Designing a nanobody against a gammaproteobacterial cytochrome c

The target is a cytochrome c from Gammaproteobacteria. The site is a patch of helices and neighboring loops with acidic, basic and hydrophobic side chains. Every structure and binding outcome here is computed by a predictive model rather than measured.

Target sequence: MGIAAQVCAAEPMPDHSMAERGRYIAQVSGCNDCHTSGYLLNDGNVPTAQWLKGDSFGWRGPWGTTYPPNLRIFVSNMSEDEWVITAKSLKRRPPMPWFNLNAMSEPDLRALYQFIRSLGEPGQPAPAYLPPGEEPKTPYALFP

Starting nanobody: EVQLVESGGGLVQAGGSLRLSCVASGIGDDLDEMAWYRQPPGNERDWVATIIGDKTIYADSVKGRFTVSRDNAKNTLYLQMNSLEPEDTATYYCWDRFDQIWGQGTLVTVSS

Structure prediction before any mutation:
Amino acid sequence: MGIAAQVCAAEPMPDHSMAERGRYIAQVSGCNDCHTSGYLLNDGNVPTAQWLKGDSFGWRGPWGTTYPPNLRIFVSNMSEDEWVITAKSLKRRPPMPWFNLNAMSEPDLRALYQFIRSLGEPGQPAPAYLPPGEEPKTPYALFP
Amino acid sequence: EVQLVESGGGLVQAGGSLRLSCVASGIGDDLDEMAWYRQPPGNERDWVATIIGDKTIYADSVKGRFTVSRDNAKNTLYLQMNSLEPEDTATYYCWDRFDQIWGQGTLVTVSS
Repeated sequence: MGIAAQVCAAEPMPDHSMAERGRYIAQVSGCNDCHTSGYLLNDGNVPTAQWLKGDSFGWRGPWGTTYPPNLRIFVSNMSEDEWVITAKSLKRRPPMPWFNLNAMSEPDLRALYQFIRSLGEPGQPAPAYLPPGEEPKTPYALFP
Repeated sequence: EVQLVESGGGLVQAGGSLRLSCVASGIGDDLDEMAWYRQPPGNERDWVATIIGDKTIYADSVKGRFTVSRDNAKNTLYLQMNSLEPEDTATYYCWDRFDQIWGQGTLVTVSS
């Protein structure tokens, strides 16, 4: 079979779309845990149409209060190549595990990009970061 | 509080060069993830270039003509623009992606 270079010693891999692989990566790497409102509280039962639009639930600690950004907005102005470079290099405030994103393989990052770009209308941005000393107006988790 | 101030815009003939500066004040490490955007008159902002860590990437329309760089000692981001074309006419903005802070913009006009 001619798909060859990736699987030349064996039967061709089952045919998966990039977006389908990206969906899997988004689920198992935990993107929905914070970037999809209600995901954790509903045992992951949130329709794909609502995935990765950010959340107004804050994460407060010594760093101030961070909000999970709307990932549909975040990637909408990037090319796939820019996303790969950005994902491998970015740093963020807690609790975003940016070091795990930096570790993701390039094929998985490209799959994730295609999935996020397939999700439809981005909606509204998440609330902006609040520096230490500023009180959040929405619910939040407090870290020592 | 981080503020970004662009400068270096002006009128230049096609084929010419300009160097834009973006000076960050307030916080010194915000230059790690920076981008340049431009807004042509009457149009939406378009991405031009990104610098993150030691990596750079450019929009196809400017690759080979524009170079982004930074001087962390001066808290300054630069955009060197060579071989300018009339379609490069725009207000140019620097953007700190970490804190989502935009500069005020500097106008570049390229005459034919």

Numbering is sequential along each chain, without an antibody scheme. Each variant is built on and compared with the reference, the best nanobody so far.

The first substitution is Ile52→Arg in CDR2, where isoleucine rests against the target's Thr86, Ser89 and Leu90. Predicted affinity decreases sharply. No reliable complex emerges, perhaps because a long, charged side chain fits poorly against this uncharged patch.

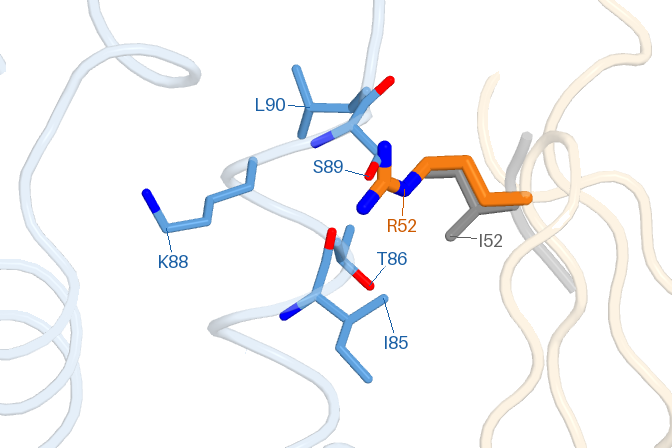
Ile52→Arg overlaid on the reference pose near target Thr86, Ser89 and Leu90, with the old side chain gray, the new one orange and target residues blue. Dashes in these pictures mark polar contacts in a single prediction; the text follows the consensus of the predictions, so the two can differ.

Glu33→Asp shortens a CDR1 residue that forms a salt bridge with target Arg92. Predicted binding is improved, and this becomes the reference. Aspartate keeps the bridge, while binder Ile57 loses contact with target Asp81. The contacts show no obvious gain, though a shorter side chain may sacrifice less flexibility on binding.

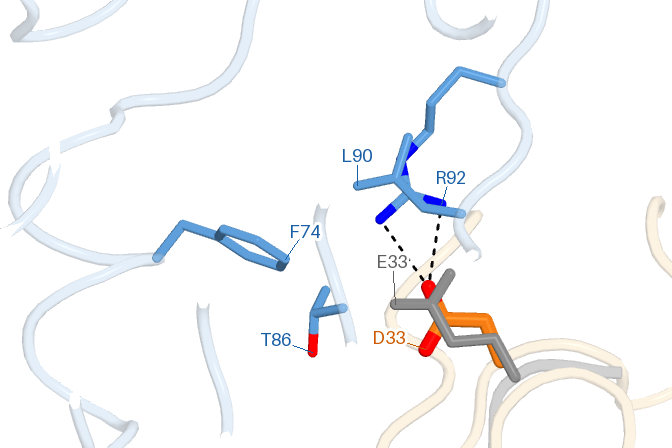
Glu33→Asp beside target Phe74, Leu90 and Arg92.

In CDR3, Arg97→Tyr replaces a residue that pairs with target Glu82 and hydrogen-bonds to Thr86. The variant is expected to be a much weaker binder. Its placement is uncertain, plausibly because neutral tyrosine cannot replace the salt bridge.

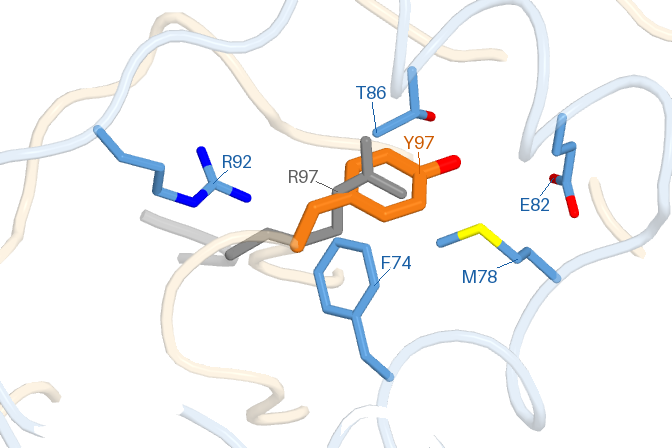
Arg97→Tyr among target Phe74, Glu82 and Thr86.

Gln100→Glu adds a charge where CDR3 lies against target Pro69. Predicted binding is essentially unchanged, and the reference stays. Glutamate only grazes the proline, suggesting that this contact contributes little.

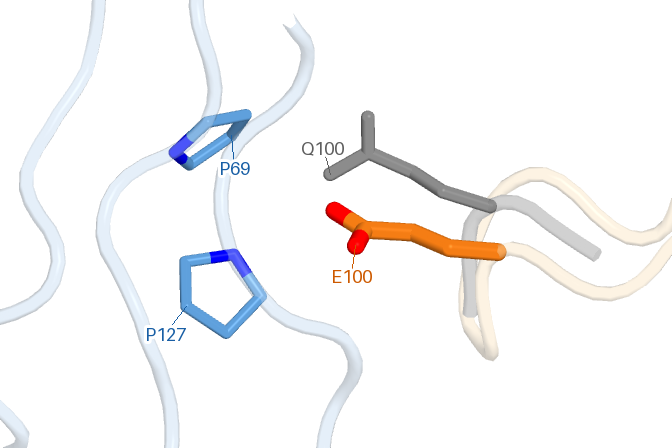
Gln100→Glu near target Pro69 and Pro127.

The next variant combines Asp33→Tyr and Phe98→Asp. Asp33 bridges to target Arg92, while Phe98 in CDR3 lies along target Lys91, Arg92 and Arg93. The pair comes out far behind in the prediction, with no dependable pose. Losing the salt bridge could be responsible, but neither substitution is tested alone here.

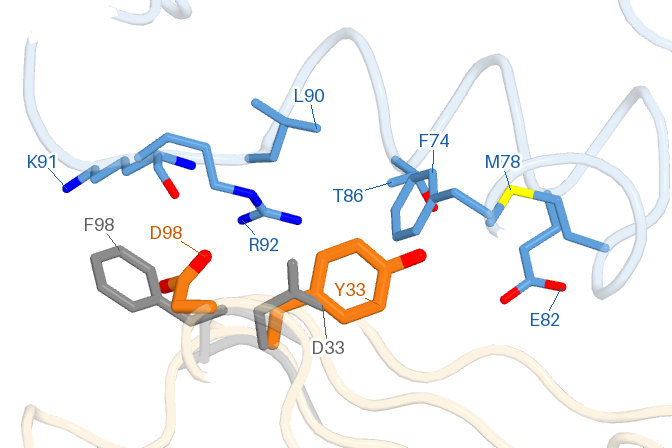
Asp33→Tyr and Phe98→Asp overlaid on the reference pose near target Leu90, Lys91 and Arg92.

Phe98→Glu changes only the ring lying along that basic loop. Predicted affinity increases, and the substitution is carried forward. Glu98 still touches target Arg92 and adds a salt bridge to Arg93, so complementary charge appears more useful here than aromatic packing.

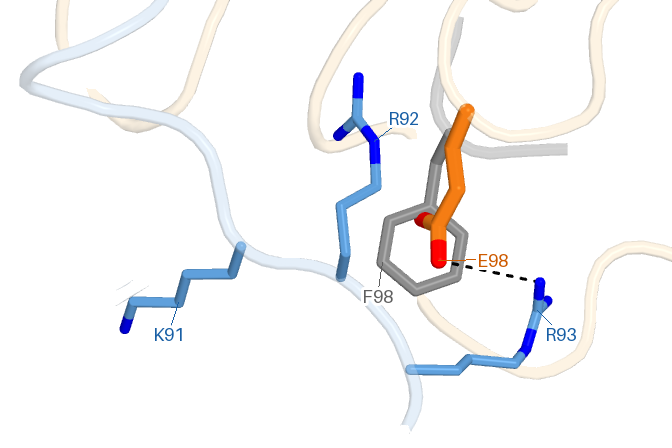
Phe98→Glu alongside target Lys91, Arg92 and Arg93.

Gly28→Asp, at a CDR1 position with no persistent target contact, comes together with Ile52→Arg at the target's Thr86, Ser89 and Leu90 patch. Predicted binding is greatly reduced, and the nanobody cannot be placed reliably. Arginine probably suffices to explain this, since it has the same effect alone.

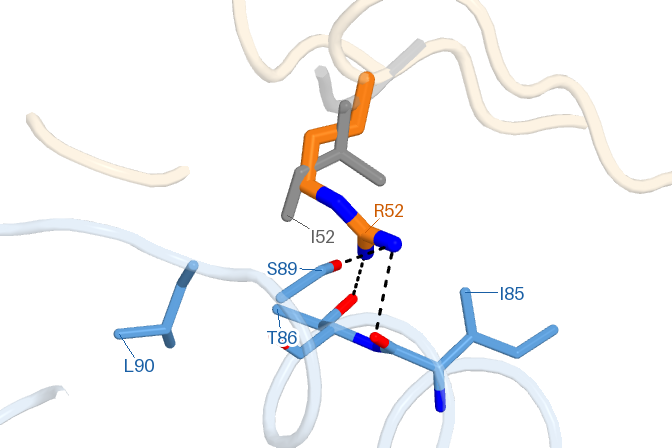
Ile52→Arg near target Ile85, Thr86, Ser89 and Leu90.

Glu98→Leu replaces the acid that touches target Arg92 and pairs with Arg93. This variant is expected to be a weaker binder. Leucine contacts both arginines but forms no salt bridge, again pointing to charge as what matters.

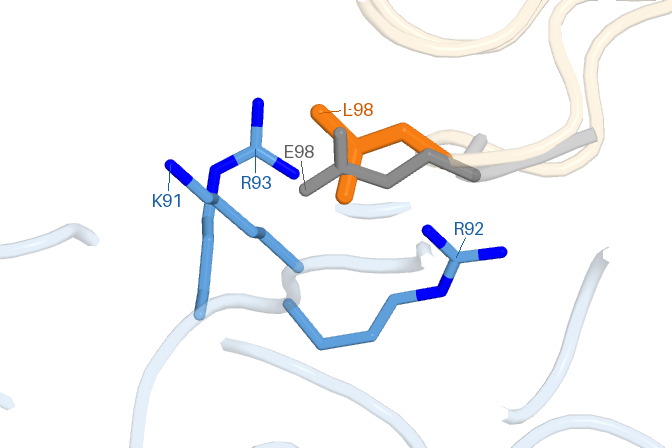
Glu98→Leu beside target Lys91, Arg92 and Arg93.

Glu98→Asp shortens that same partner of target Arg92 and Arg93. Predicted affinity stays about level, so Glu98 remains. Aspartate forms salt bridges with both arginines, and either acid seems to serve. This also casts suspicion on Asp33→Tyr in the earlier pair.

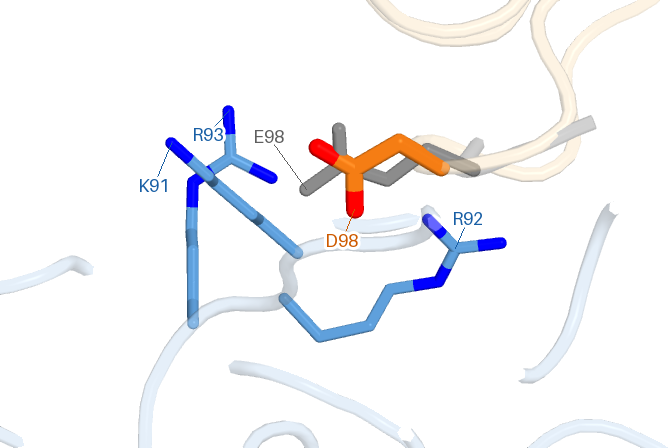
Glu98→Asp beside target Lys91, Arg92 and Arg93.

Ile52→Phe enlarges the side chain resting on target Thr86, Ser89 and Leu90. Predicted affinity decreases steeply. The ring reaches the same residues, but binder Trp47 and Thr50 lose their hydrogen bonds to target Glu82, and binder Ile57 leaves target Ile85. The added bulk likely pries the neighboring interface apart.

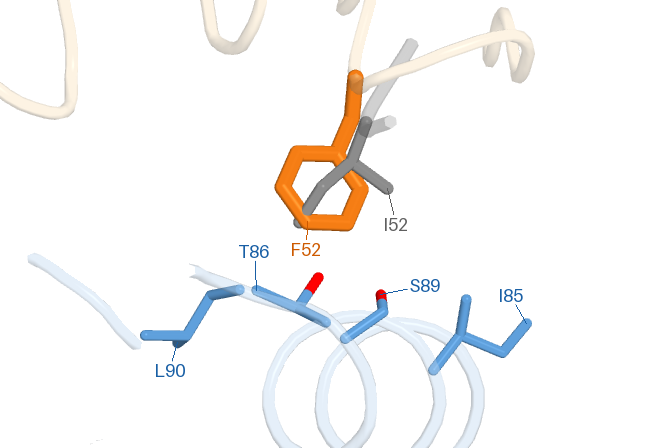
Ile52→Phe with target Ile85, Thr86, Ser89 and Leu90.

Ile52→Val trims the residue on that patch, while Trp95→Ser removes a CDR3 ring that contacts target Phe74 and Asn77. The variant comes out ahead in the prediction, and both substitutions enter the reference. Valine keeps isoleucine's contacts, whereas serine makes no lasting ones. Binder Lys55 now touches target Ile85, and binder Glu98 hydrogen-bonds to the backbone of target Arg93. Binder Arg97 trades packing against target Thr86 for Phe74, keeping its hydrogen bond. Smaller side chains may let the surfaces settle together, though neither substitution can take the credit alone.

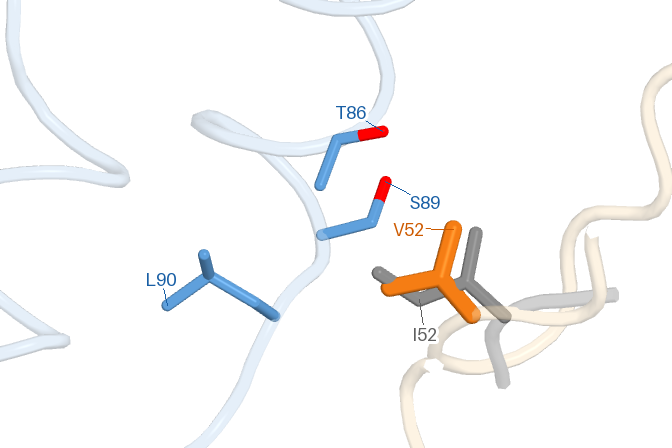
Ile52→Val against target Thr86, Ser89 and Leu90.

Gly28→Asp now appears alone, replacing a glycine with no stable target contact. Predicted binding is reduced. Aspartate finds no partner either. Binder Asp99 gains contact with target Tyr129, but binder Gln100 loses its contact with target Ile73 and its hydrogen bond to the Asn70 backbone. The effect looks indirect, possibly through loop shape.

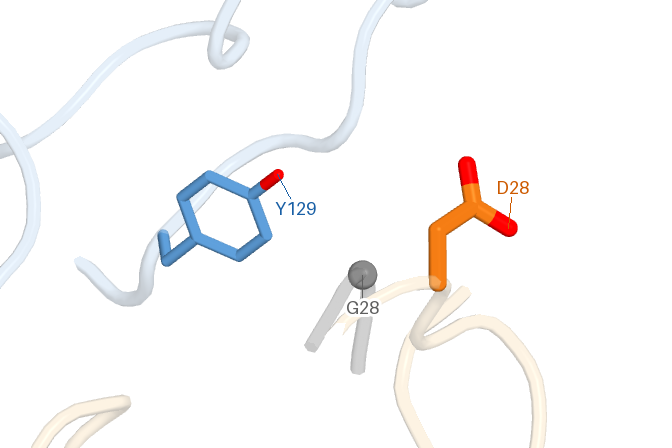
Gly28→Asp with target Tyr129.

Arg97→Tyr is tried on the current reference, where arginine engages target Phe74, Glu82 and Thr86. The variant falls far behind in the prediction and has no trustworthy pose. Even with an aromatic neighbor available, a ring apparently cannot stand in for arginine's charge and reach.

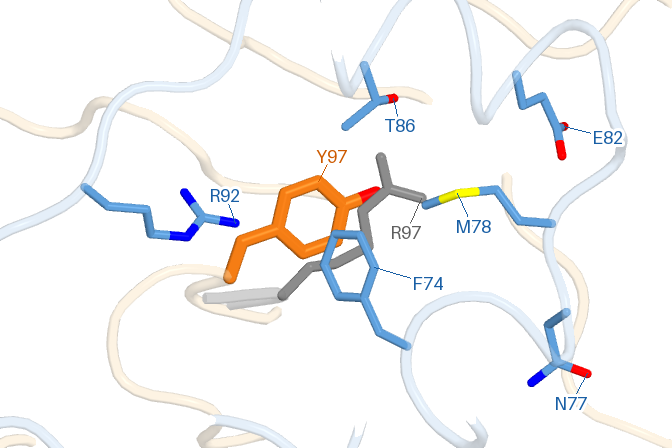
Arg97→Tyr among target Phe74, Asn77, Glu82 and Thr86.

Gly28→Arg and Val52→Gly pair a position lacking regular contacts with one seated on target Thr86, Ser89 and Leu90. A much weaker binder is expected. Neither new residue holds a contact, and the nanobody shifts. Its framework residues Tyr37 and Arg45 gain hydrogen bonds to target Glu82 and Asn77 respectively, while its Thr50 loses the bond to Glu82 and its Lys55 leaves target Ile85. Removing valine's packing is a plausible cause, but Arg28 may contribute.

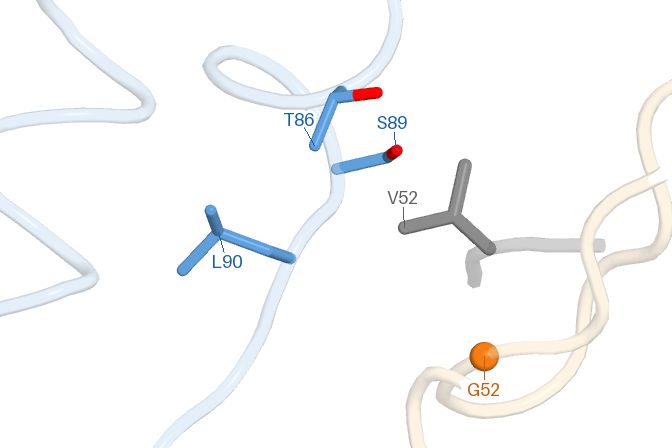
Val52→Gly opposite target Thr86, Ser89 and Leu90.

Gly26→Asp alters a CDR1 residue that brushes target Tyr129 and Pro131, and the accompanying Ile57→Thr alters a CDR2 contact with target Ile85. Predicted affinity decreases. Asp26 skims only Pro131, Thr57 still meets Ile85, and binder Glu98 loses its packing against target Arg93. Polar threonine may suit Ile85 less well, although the two effects cannot be separated.

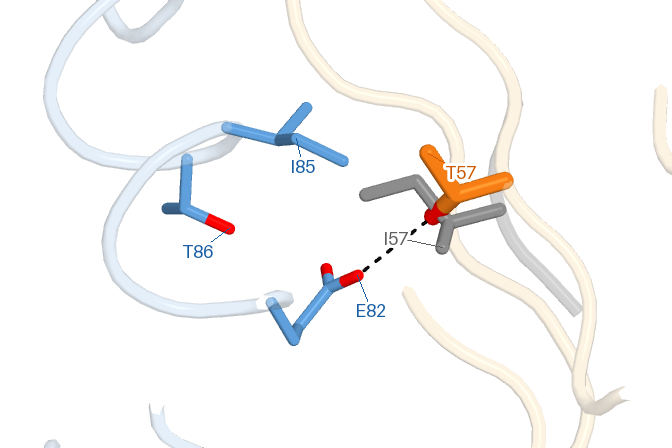
Ile57→Thr near target Glu82, Ile85 and Thr86.

Thr50→Ile replaces a CDR2 residue that hydrogen-bonds to target Glu82. The variant comes out behind in the prediction. Isoleucine merely touches Glu82, and binder Trp47 loses its bond to that acid too. Binder Tyr37 switches from target Asn77 to a hydrogen bond with Glu82, and CDR3 gains packing against target Thr86 and Ala128. These gains seemingly do not repay the disrupted hydrogen bonds.

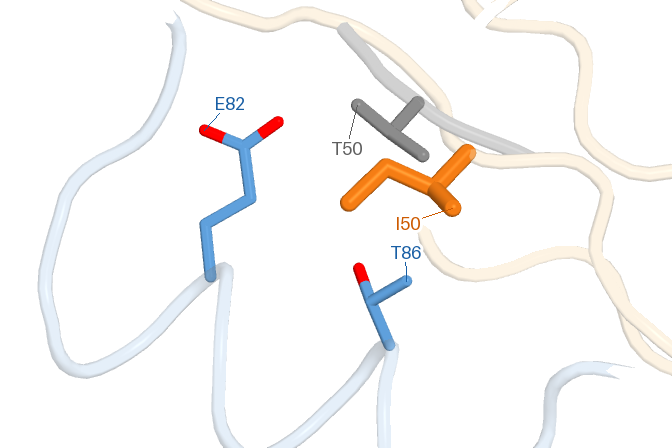
Thr50→Ile beside target Glu82 and Thr86.

Ile101→Glu puts an acid where CDR3 leans on target Ala128. Predicted binding is reduced. Glutamate hardly reaches the alanine, and binder Gln100 loses its hold on target Asn70 and Ile73. A hydrophobic residue here probably helps seat this end of the loop.

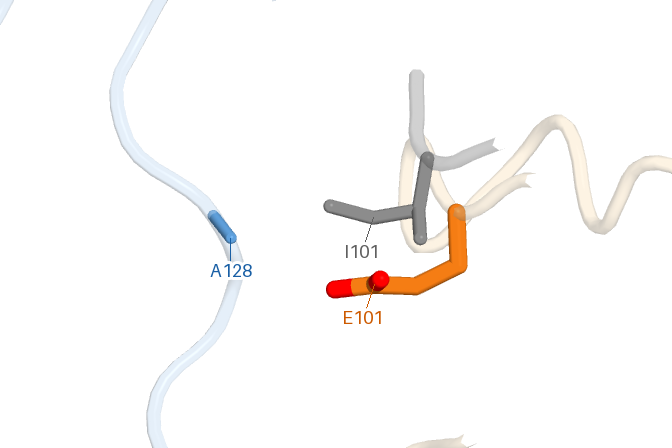
Ile101→Glu near target Ala128.

The best design overall carries Glu33→Asp, Ile52→Val, Trp95→Ser and Phe98→Glu. It comes out far ahead of the starting nanobody in the prediction, with a confidently modelled interface.

Final sequence: EVQLVESGGGLVQAGGSLRLSCVASGIGDDLDDMAWYRQPPGNERDWVATIVGDKTIYADSVKGRFTVSRDNAKNTLYLQMNSLEPEDTATYYCSDREDQIWGQGTLVTVSS

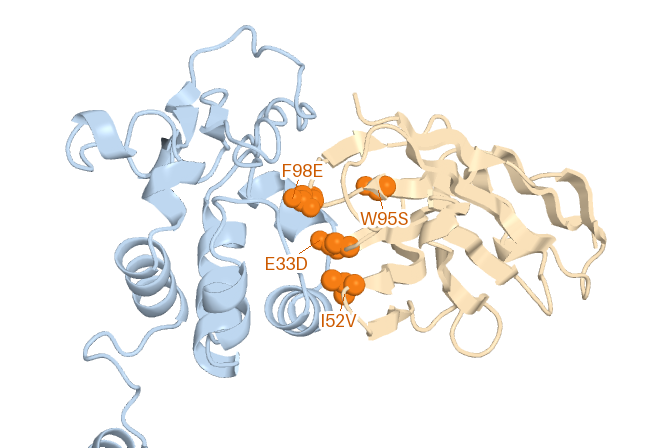
The final complex, with the target pale blue, the binder pale orange and side chains that differ from the start as orange spheres.

Against this target, the predictions favor matching charge locally. Acids at binder positions 33, 98 and 99 meet target Arg92 and Arg93, with aspartate preferred over glutamate at 33 and either acid suitable at 98. Target Glu82 is best served by a salt bridge from binder Arg97 and hydrogen bonds from binder Trp47 and Thr50.

They also favor a compact aliphatic side chain at binder position 52, with valine alongside Ser95 the best combination tried, and keeping binder Ile57 and Ile101 against target Ile85 and Ala128. The binder changes to avoid, by prediction, are arginine, phenylalanine and probably glycine at 52, tyrosine at 97, hydrophobic residues at 50 or 98, and acids at 28 or 101.